# A nanobody against a Trifolium subterraneum reverse transcriptase zinc-binding domain-containing protein

Target sequence: MLLGMQAILFCALCGDSVESVDHLFTSCDSIFRVWYKLARWLGFQFFSPNSITSLFEGFLGISMNRKFRLGWMLVWHAAVWAIWNSRNDIIFARGTVSIVDTLVEKVKLSSWKWFLAKNPGNPCSFYEWEVQPVLCWSR

Starting nanobody, numbered sequentially: QVQLQESGGGLVQPGGSLRLSCAASGTTLSDFGVGWYRQAPGKERELVASIMMDDLILYAESVEGRFTISRDNVKNTLYLQMNSLKPEDTAMYYCRDDLTDSWGQGTQVTVSS

Modelled complex:
């Protein structure tokens, strides 16, 4: 184990608060805006939750329409993955802070690619995915 | 047919430890997201810990440093090692597979002196 590697005291994305899972994924200003834009894209109401568990249950939890759950789960996983990788790229000096629109585009692209992999032969273009992904989910 | 079976719950004193298991059939736990949830009486069900794609692990703040989630892909089993248990950890604990939206029946954990 490398000695001298220090824990990050502040959020790598905003620099304003001590890092925590709940801050990184919910209350960080940039990340709040990512979720807001994703909610607008998917057509659901965004509430500002205090915790990642409330975020998950409020948007993508057990009360969601079963027919569309794969699509919503892909977007959820893509968002968490994009945010986590952005944090790691800063901490391990592999990049700089991604802006909100860059993170949103990464989420859209990753979720689309995963959707196509899970649904081979589905004629869902990236344009359709960006404009109205529910059409791809229902096909 | 997807089935998830939790086990390992019980009565334990504060500061004690328990290890929960969730054996899965009809799905492969390693393919998507899997996690542990809990529900205390009169409260909503909440995420405790999750293993995501690419083995990213998320913990609720209230359990971080005390609980460890893991899985055994050969046995198709998800685990939750629970250390330094507190009375507020008392709840029914559930396993969920995100891909199939499948839940187990739950295993009760009670932390009481």
């Amino acid at each position: 184990m490398l000695l001298g590697m220090q824990a990050i005291l502040f959020c790598a994305l905003c620099g304003d608060s001590v890092e925590s899972v709940d801050h990184l994924f919910t209350s960080c200003d940039s990340i709040f805006r990512v979720w807001y834009k994703l909610a607008r894209w998917l057509g659901f109401q965004f509430f500002s939750p205090n915790s990642i568990t409330s975020l998950f249950e409020g948007f993508l939890g057990i009360s969601m329409n079963r027919k569309f759950r794969l699509g919503w789960m892909l977007v959820w996983h893509a968002a968490v993955w994009a945010i986590w990788n952005s944090r790691n790229d800063i901490i391990f000096a592999r990049g700089t802070v991604s802006i909100v629109d860059t993170l949103v585009e990464k989420v859209k692209l990753s979720s689309w690619k995963w959707f196509l992999a899970k649904n081979p032969g589905n004629p869902c273009s990236f344009y359709e995915w960006e404009v109205q992904p529910v059409l791809c989910w229902s096909r | 047919q997807v089935q998830l079976q939790e086990s390992g719950g019980g009565l334990v004193q504060p500061g004690g430890s328990l290890r929960l298991s969730c054996a899965a059939s009809g799905t492969t736990l390693s393919d998507f997201g899997v996690g542990w949830y809990r529900q205390a009486p009169g409260k909503e069900r909440e995420l405790v810990a999750s293993i995501m794609m690419d083995d990213l692990i998320l913990y609720a703040e209230s359990v971080e440093g005390r609980f460890t989630i893991s899985r055994d892909n050969v046995k198709n089993t998800l685990y939750l090692q629970m250390n330094s248990l507190k009375p507020e950890d008392t709840a029914m604990y559930y396993c969920r597979d995100d891909l199939t939206d499948s839940w187990g029946q739950g295993t009760q954990v009670t932390v009481s002196s």

All structures, and every verdict on whether an edit helped, hurt or left binding alone, came from computation rather than measurement.

## The CDR2 and CDR3 loops

Trial 1 made L56R in the binder's CDR2 and ranked lower than the starting design, the current lead. Neither could be placed reliably on the target, so contacts did not explain the cost of exchanging leucine for a positive charge.

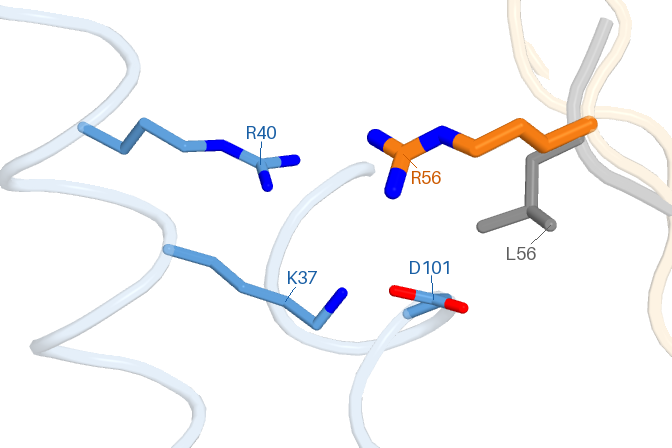
L56R near target K37, R40 and D101, with the old binder laid onto the new pose, the old side chain gray, the new orange and target residues blue. Here and below, any dashes link polar atoms that lie close in one sampled model; some don't hold up in repeat predictions, and the text doesn't count them.

Trial 2 combined L58F in CDR2 with R96S+L99T+D101S in CDR3 and was inferior by the score. The pose stayed uncertain, and no single edit could be blamed.

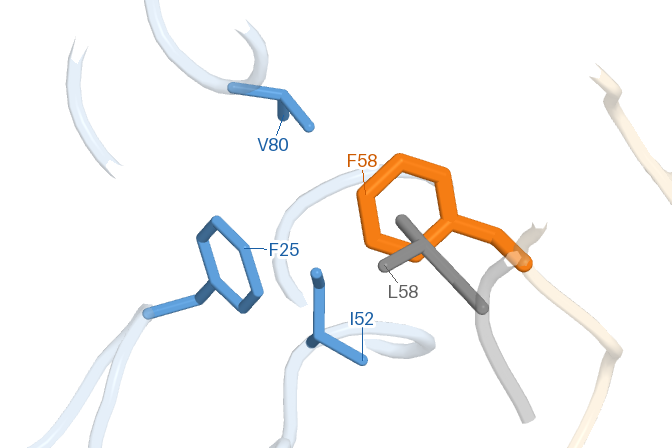
L58F with target F25, I52 and V80.

In trial 3, L56N was predicted to weaken binding. The small polar amide gave no dependable pose to interpret.

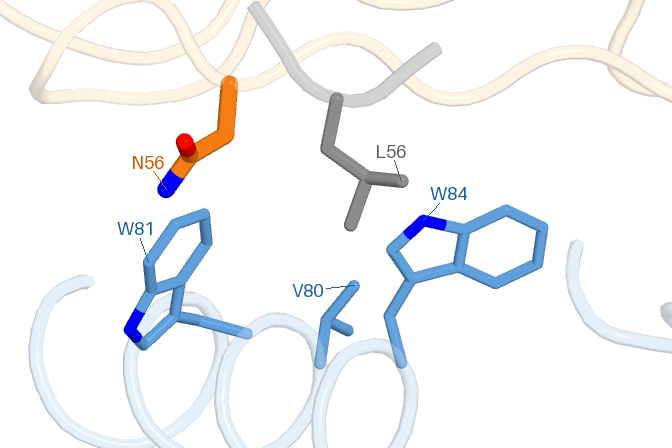
L56N with target V80, W81 and W84.

Trial 4, D101N, was expected to hurt. It removed a CDR3 charge while preserving shape, but the binder's position remained unresolved.

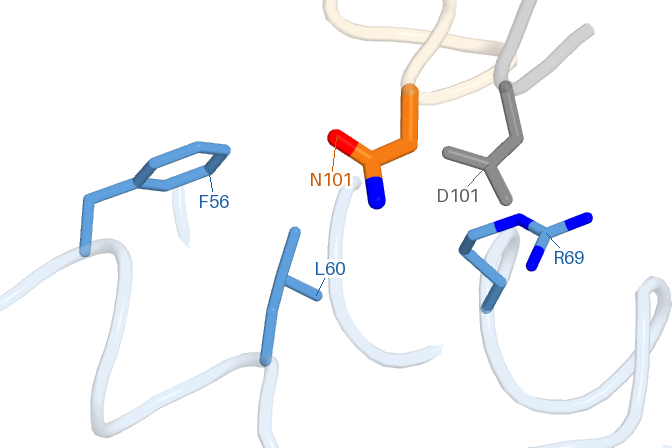
D101N with target F56, L60 and R69.

With L56Y in trial 5, predicted binding was reduced. This aromatic ring alone did not settle the pose, and the starting design remained the current lead.

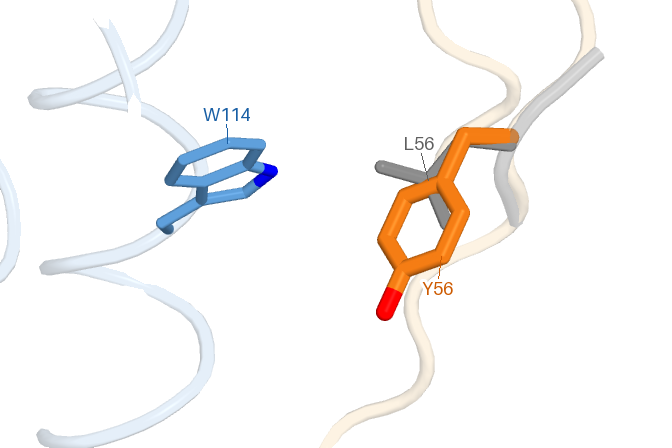
L56Y near target W114, with the old binder laid onto the new pose.

## Across the three loops

Trial 6, D31E+L56F+I57T+D98F, ranked far higher and became the current lead. A credible pose emerged, with binder F56 lying against target H77, V80, W81 and W84, and binder F98 against the target's own F56. In CDR1, E31 made a backbone hydrogen bond with target K118, while binder T57 had no consistent partner. The two new rings plausibly supplied hydrophobic anchors for an aromatic-rich surface, although this trial could not divide the credit.

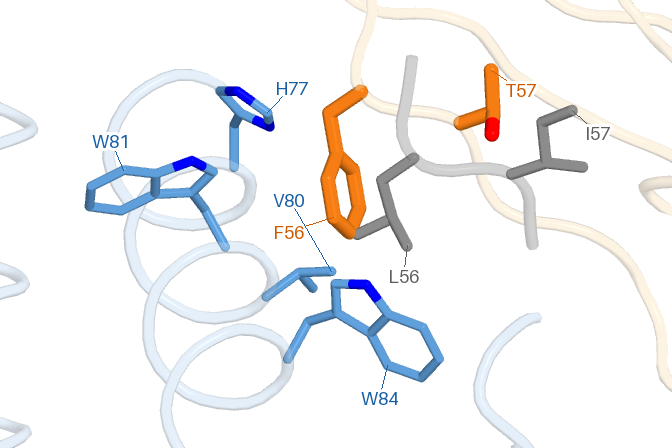
L56F and I57T with target H77, V80, W81 and W84.

In trial 7, Y59H+R96M+D101Q was predicted to strengthen binding and was carried forward. Binder R96 had formed a salt bridge with target E57 and leaned on L60; methionine gave up the bridge and only grazed L60. Binder H59 brushed target V21 as tyrosine had, and Q101 rested against target R69 as aspartate had. In the binder framework, E61 traded packing against target S20 for hydrogen bonds to S20 and the backbone of V21 and D22. Those bonds may have outweighed the lost bridge, but no edit was isolated.

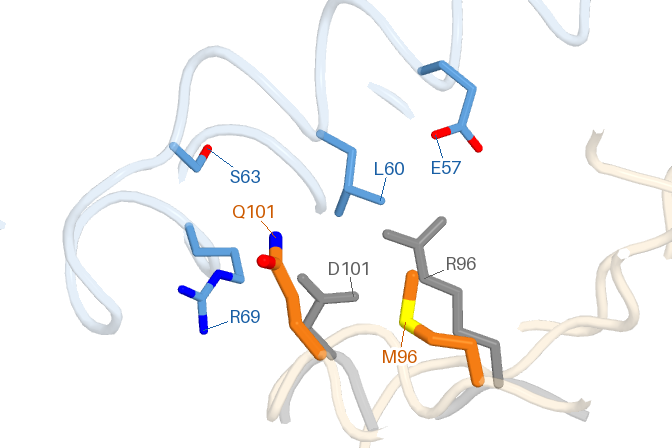
D101Q and R96M with target E57, L60, S63 and R69.

Trial 8, F32L in CDR1, was superior by the score and became the current lead. The binder's phenylalanine had touched target L70, M73 and L74, whereas leucine kept only L70 and M73. However, binder M53 now reached L74, M96 settled against target L60, and E31 gained a salt bridge with target K118. The smaller hydrophobic side chain probably let its neighbours seat more closely.

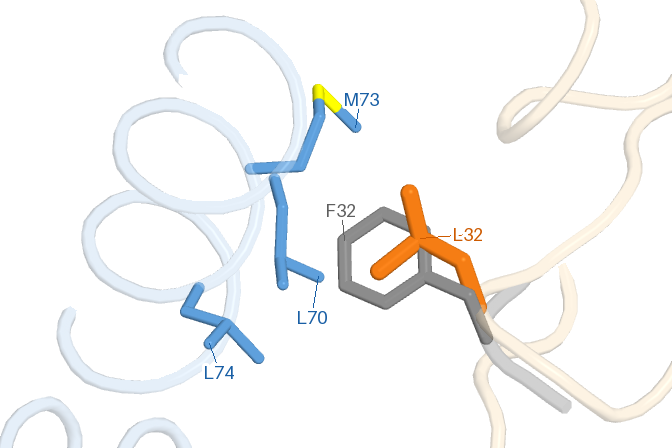
F32L with target L70, M73 and L74.

Trial 9, L99E in CDR3, ranked far lower. The glutamate kept leucine's backbone hydrogen bond with target R69 and added packing and a salt bridge with target R66, while binder F98 picked up target L60. Elsewhere, binder E31 lost its backbone bond with K118, and binder D54 lost both its hydrogen bond and its packing with H77. An attractive local charge pair seemed to have come at the expense of the CDR1 and CDR2 contacts.

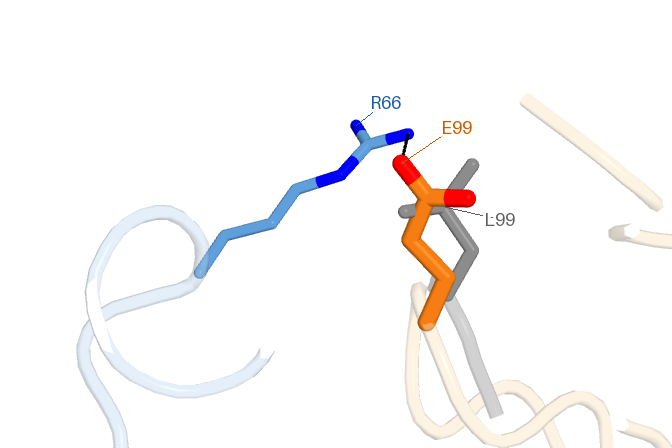
L99E with target R66.

In trial 10, L32F+D54E+F56K was expected to hurt greatly. The pose became unreliable, leaving no counterpart to binder L32 against target L70 and M73, or D54 against H77. Replacing binder F56 with lysine would put a charge on the largely nonpolar tryptophan patch, a likely liability. Still, the reversal at 32 and the longer acid at 54 could have contributed.

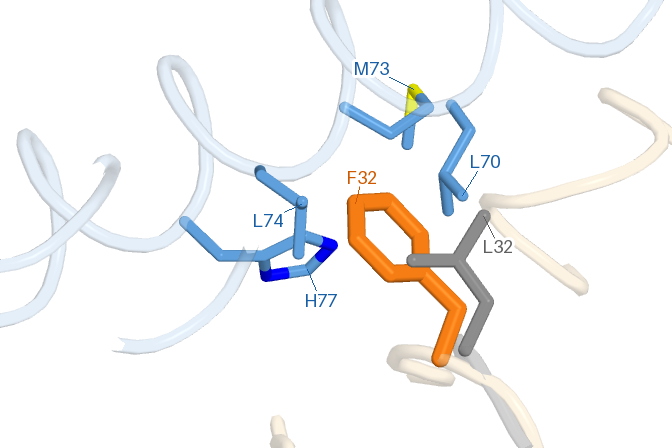
L32F with target L70, M73, L74 and H77.

## CDR3 and the surface around target F56

Trial 11 restored the original aspartate with F98D, and predicted binding was sharply reduced. In the current lead, binder F98 lay against target F56 and M73. Aspartate kept M73 and touched and hydrogen-bonded to H77, but it left F56, and the pose shifted. Binder L32 moved off M73 toward target H77 and W114, binder Y37 gained L60 but lost its hydrogen bond to E57, and E31 lost its backbone bond with K118. This single reversal showed that F98 mattered, apparently by holding the whole binder in register.

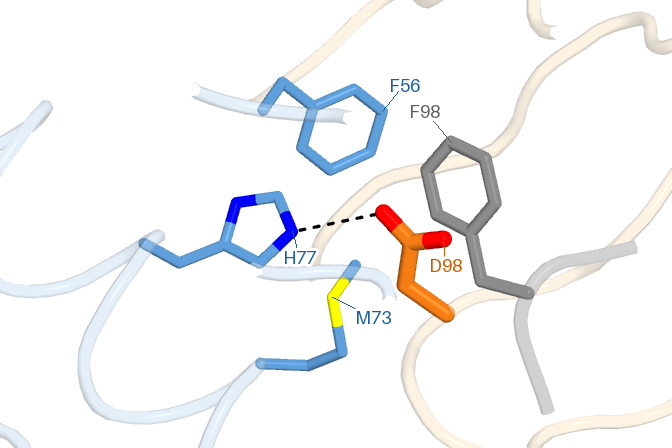
F98D with target F56, M73 and H77.

F98K, in trial 12, was far inferior by the score. With the ring gone from target F56 and M73, no trustworthy pose remained. Both charges had now fared badly here, suggesting that the site needed nonpolar packing.

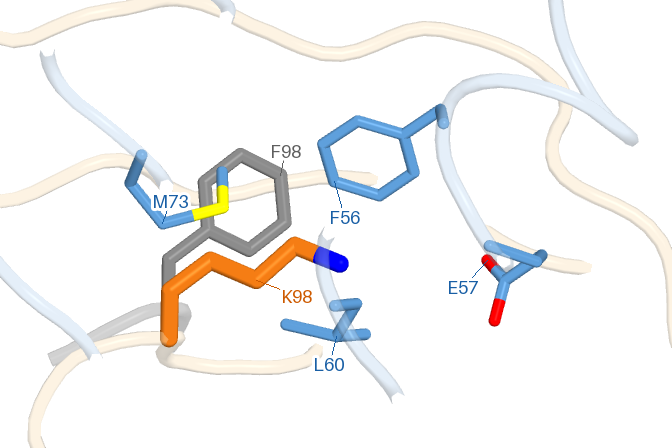
F98K laid onto the earlier design's pose, with target F56, E57, L60 and M73.

Trial 13, L58E+F98N+L99D, was predicted to weaken binding greatly. Binder L58 had nestled against target F25, I52 and V80, F98 against F56 and M73, and L99 had made its backbone bond with R69. The variant could not be positioned with confidence. Making these hydrophobic residues polar probably removed too much packing, though their separate costs were unknown.

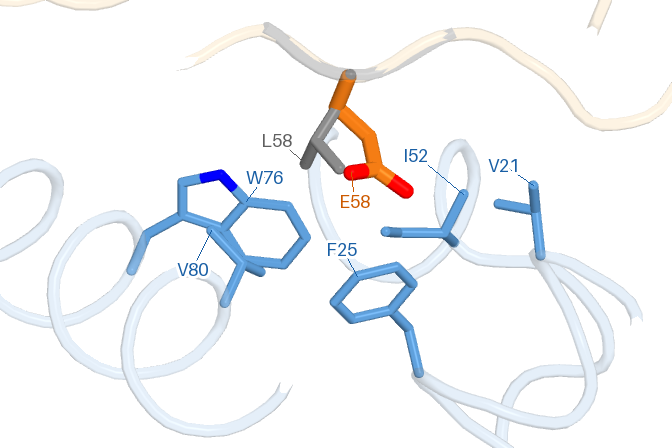
L58E laid onto the earlier design's pose, with target V21, F25, I52, W76 and V80.

## CDR2 and the surface around target V80

Trial 14, F56Y+F98L+L99I+T100I, ranked much lower. Although the edits were chemically mild, the pose was no longer well defined. The binder had gained a hydroxyl at the tryptophan patch, lost its ring beside target F56, and changed L99 and T100 next to target R69, which T100 had only skimmed. Precise shape may have mattered as much as hydrophobicity, but the cause could not be assigned.

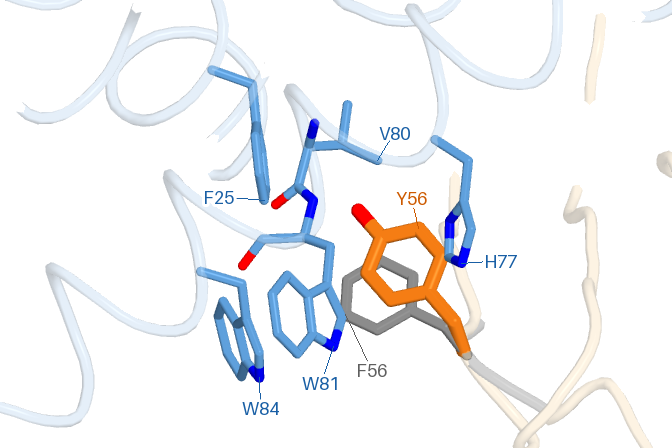
F56Y laid onto the earlier design's pose, with target F25, H77, V80, W81 and W84.

With F56L+F98Y+L99G+Q101D in trial 15, predicted binding was greatly reduced. Binder L56 retained target H77 and V80 but no longer reached W81 or W84. Binder Y98 kept target F56, exchanged M73 for L60 and made a backbone bond with R69, while the backbone bond at 99 moved to R66. Binder D101 replaced glutamine's packing against L60 and R69 with a salt bridge to R69.

Binder L32, M52 and M53 found new contacts, but L32 left target M73 and E31 lost its hold on K118. As in trial 9, a new CDR3 salt bridge accompanied losses elsewhere, here including the tryptophan packing.

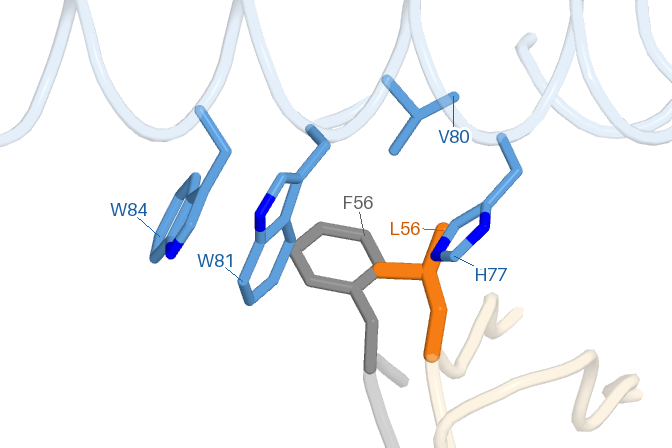
F56L with target H77, V80, W81 and W84.

Trial 16, L58Q, was expected to hurt severely. Binder L58 had fitted against target F25, I52 and V80, and a polar side chain of similar size left no reliable pose. This isolated edit suggested that the patch could not satisfy an amide, consistent with the glutamate in trial 13.

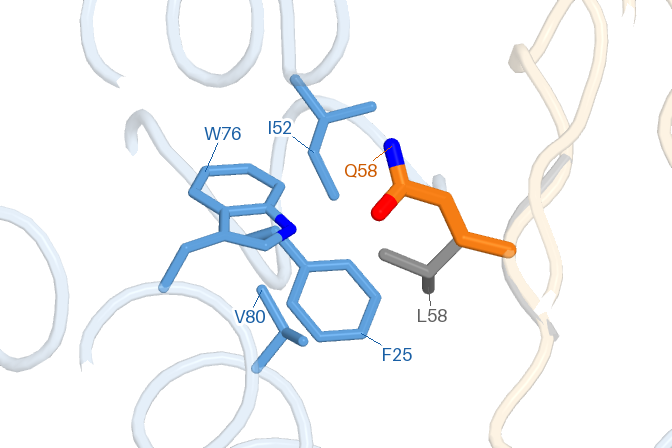
L58Q laid onto the earlier design's pose, with target F25, I52, W76 and V80.

## The whole interface

The best design came from trial 8 and carried D31E+F32L+L56F+I57T+Y59H+R96M+D98F+D101Q. It ranked far higher than the start, and its predicted interface was moderately confident.

Final nanobody: QVQLQESGGGLVQPGGSLRLSCAASGTTLSELGVGWYRQAPGKERELVASIMMDDFTLHAESVEGRFTISRDNVKNTLYLQMNSLKPEDTAMYYCMDFLTQSWGQGTQVTVSS

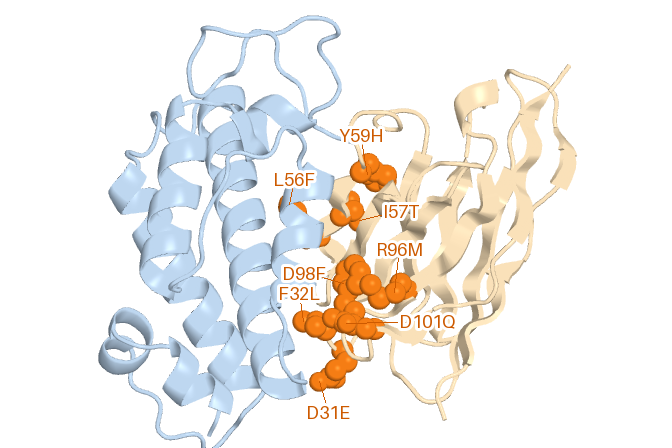
The final complex, with the target pale blue, the binder pale orange and side chains that differ from the start as orange spheres.

## What the target wants

The predictions favored hydrophobic anchors on a mostly helical surface. Single edits best supported binder F98 against target F56 and M73, and binder L58 against target F25, I52 and V80. Leucine was preferred to phenylalanine at binder position 32, beside target L70 and M73. Phenylalanine at binder position 56 covered target H77, V80, W81 and W84, though it was only ever introduced or replaced alongside other edits.

Polar contacts surrounded these anchors: binder E31 with target K118, D54 with H77, Y37 with E57, E61 with S20 through D22, and L99 with R69 through a backbone bond. The predictions argued against charged or polar replacements for the anchors, and against adding CDR3 acids to pair with target R66 or R69 when contacts across the rest of the interface were the price.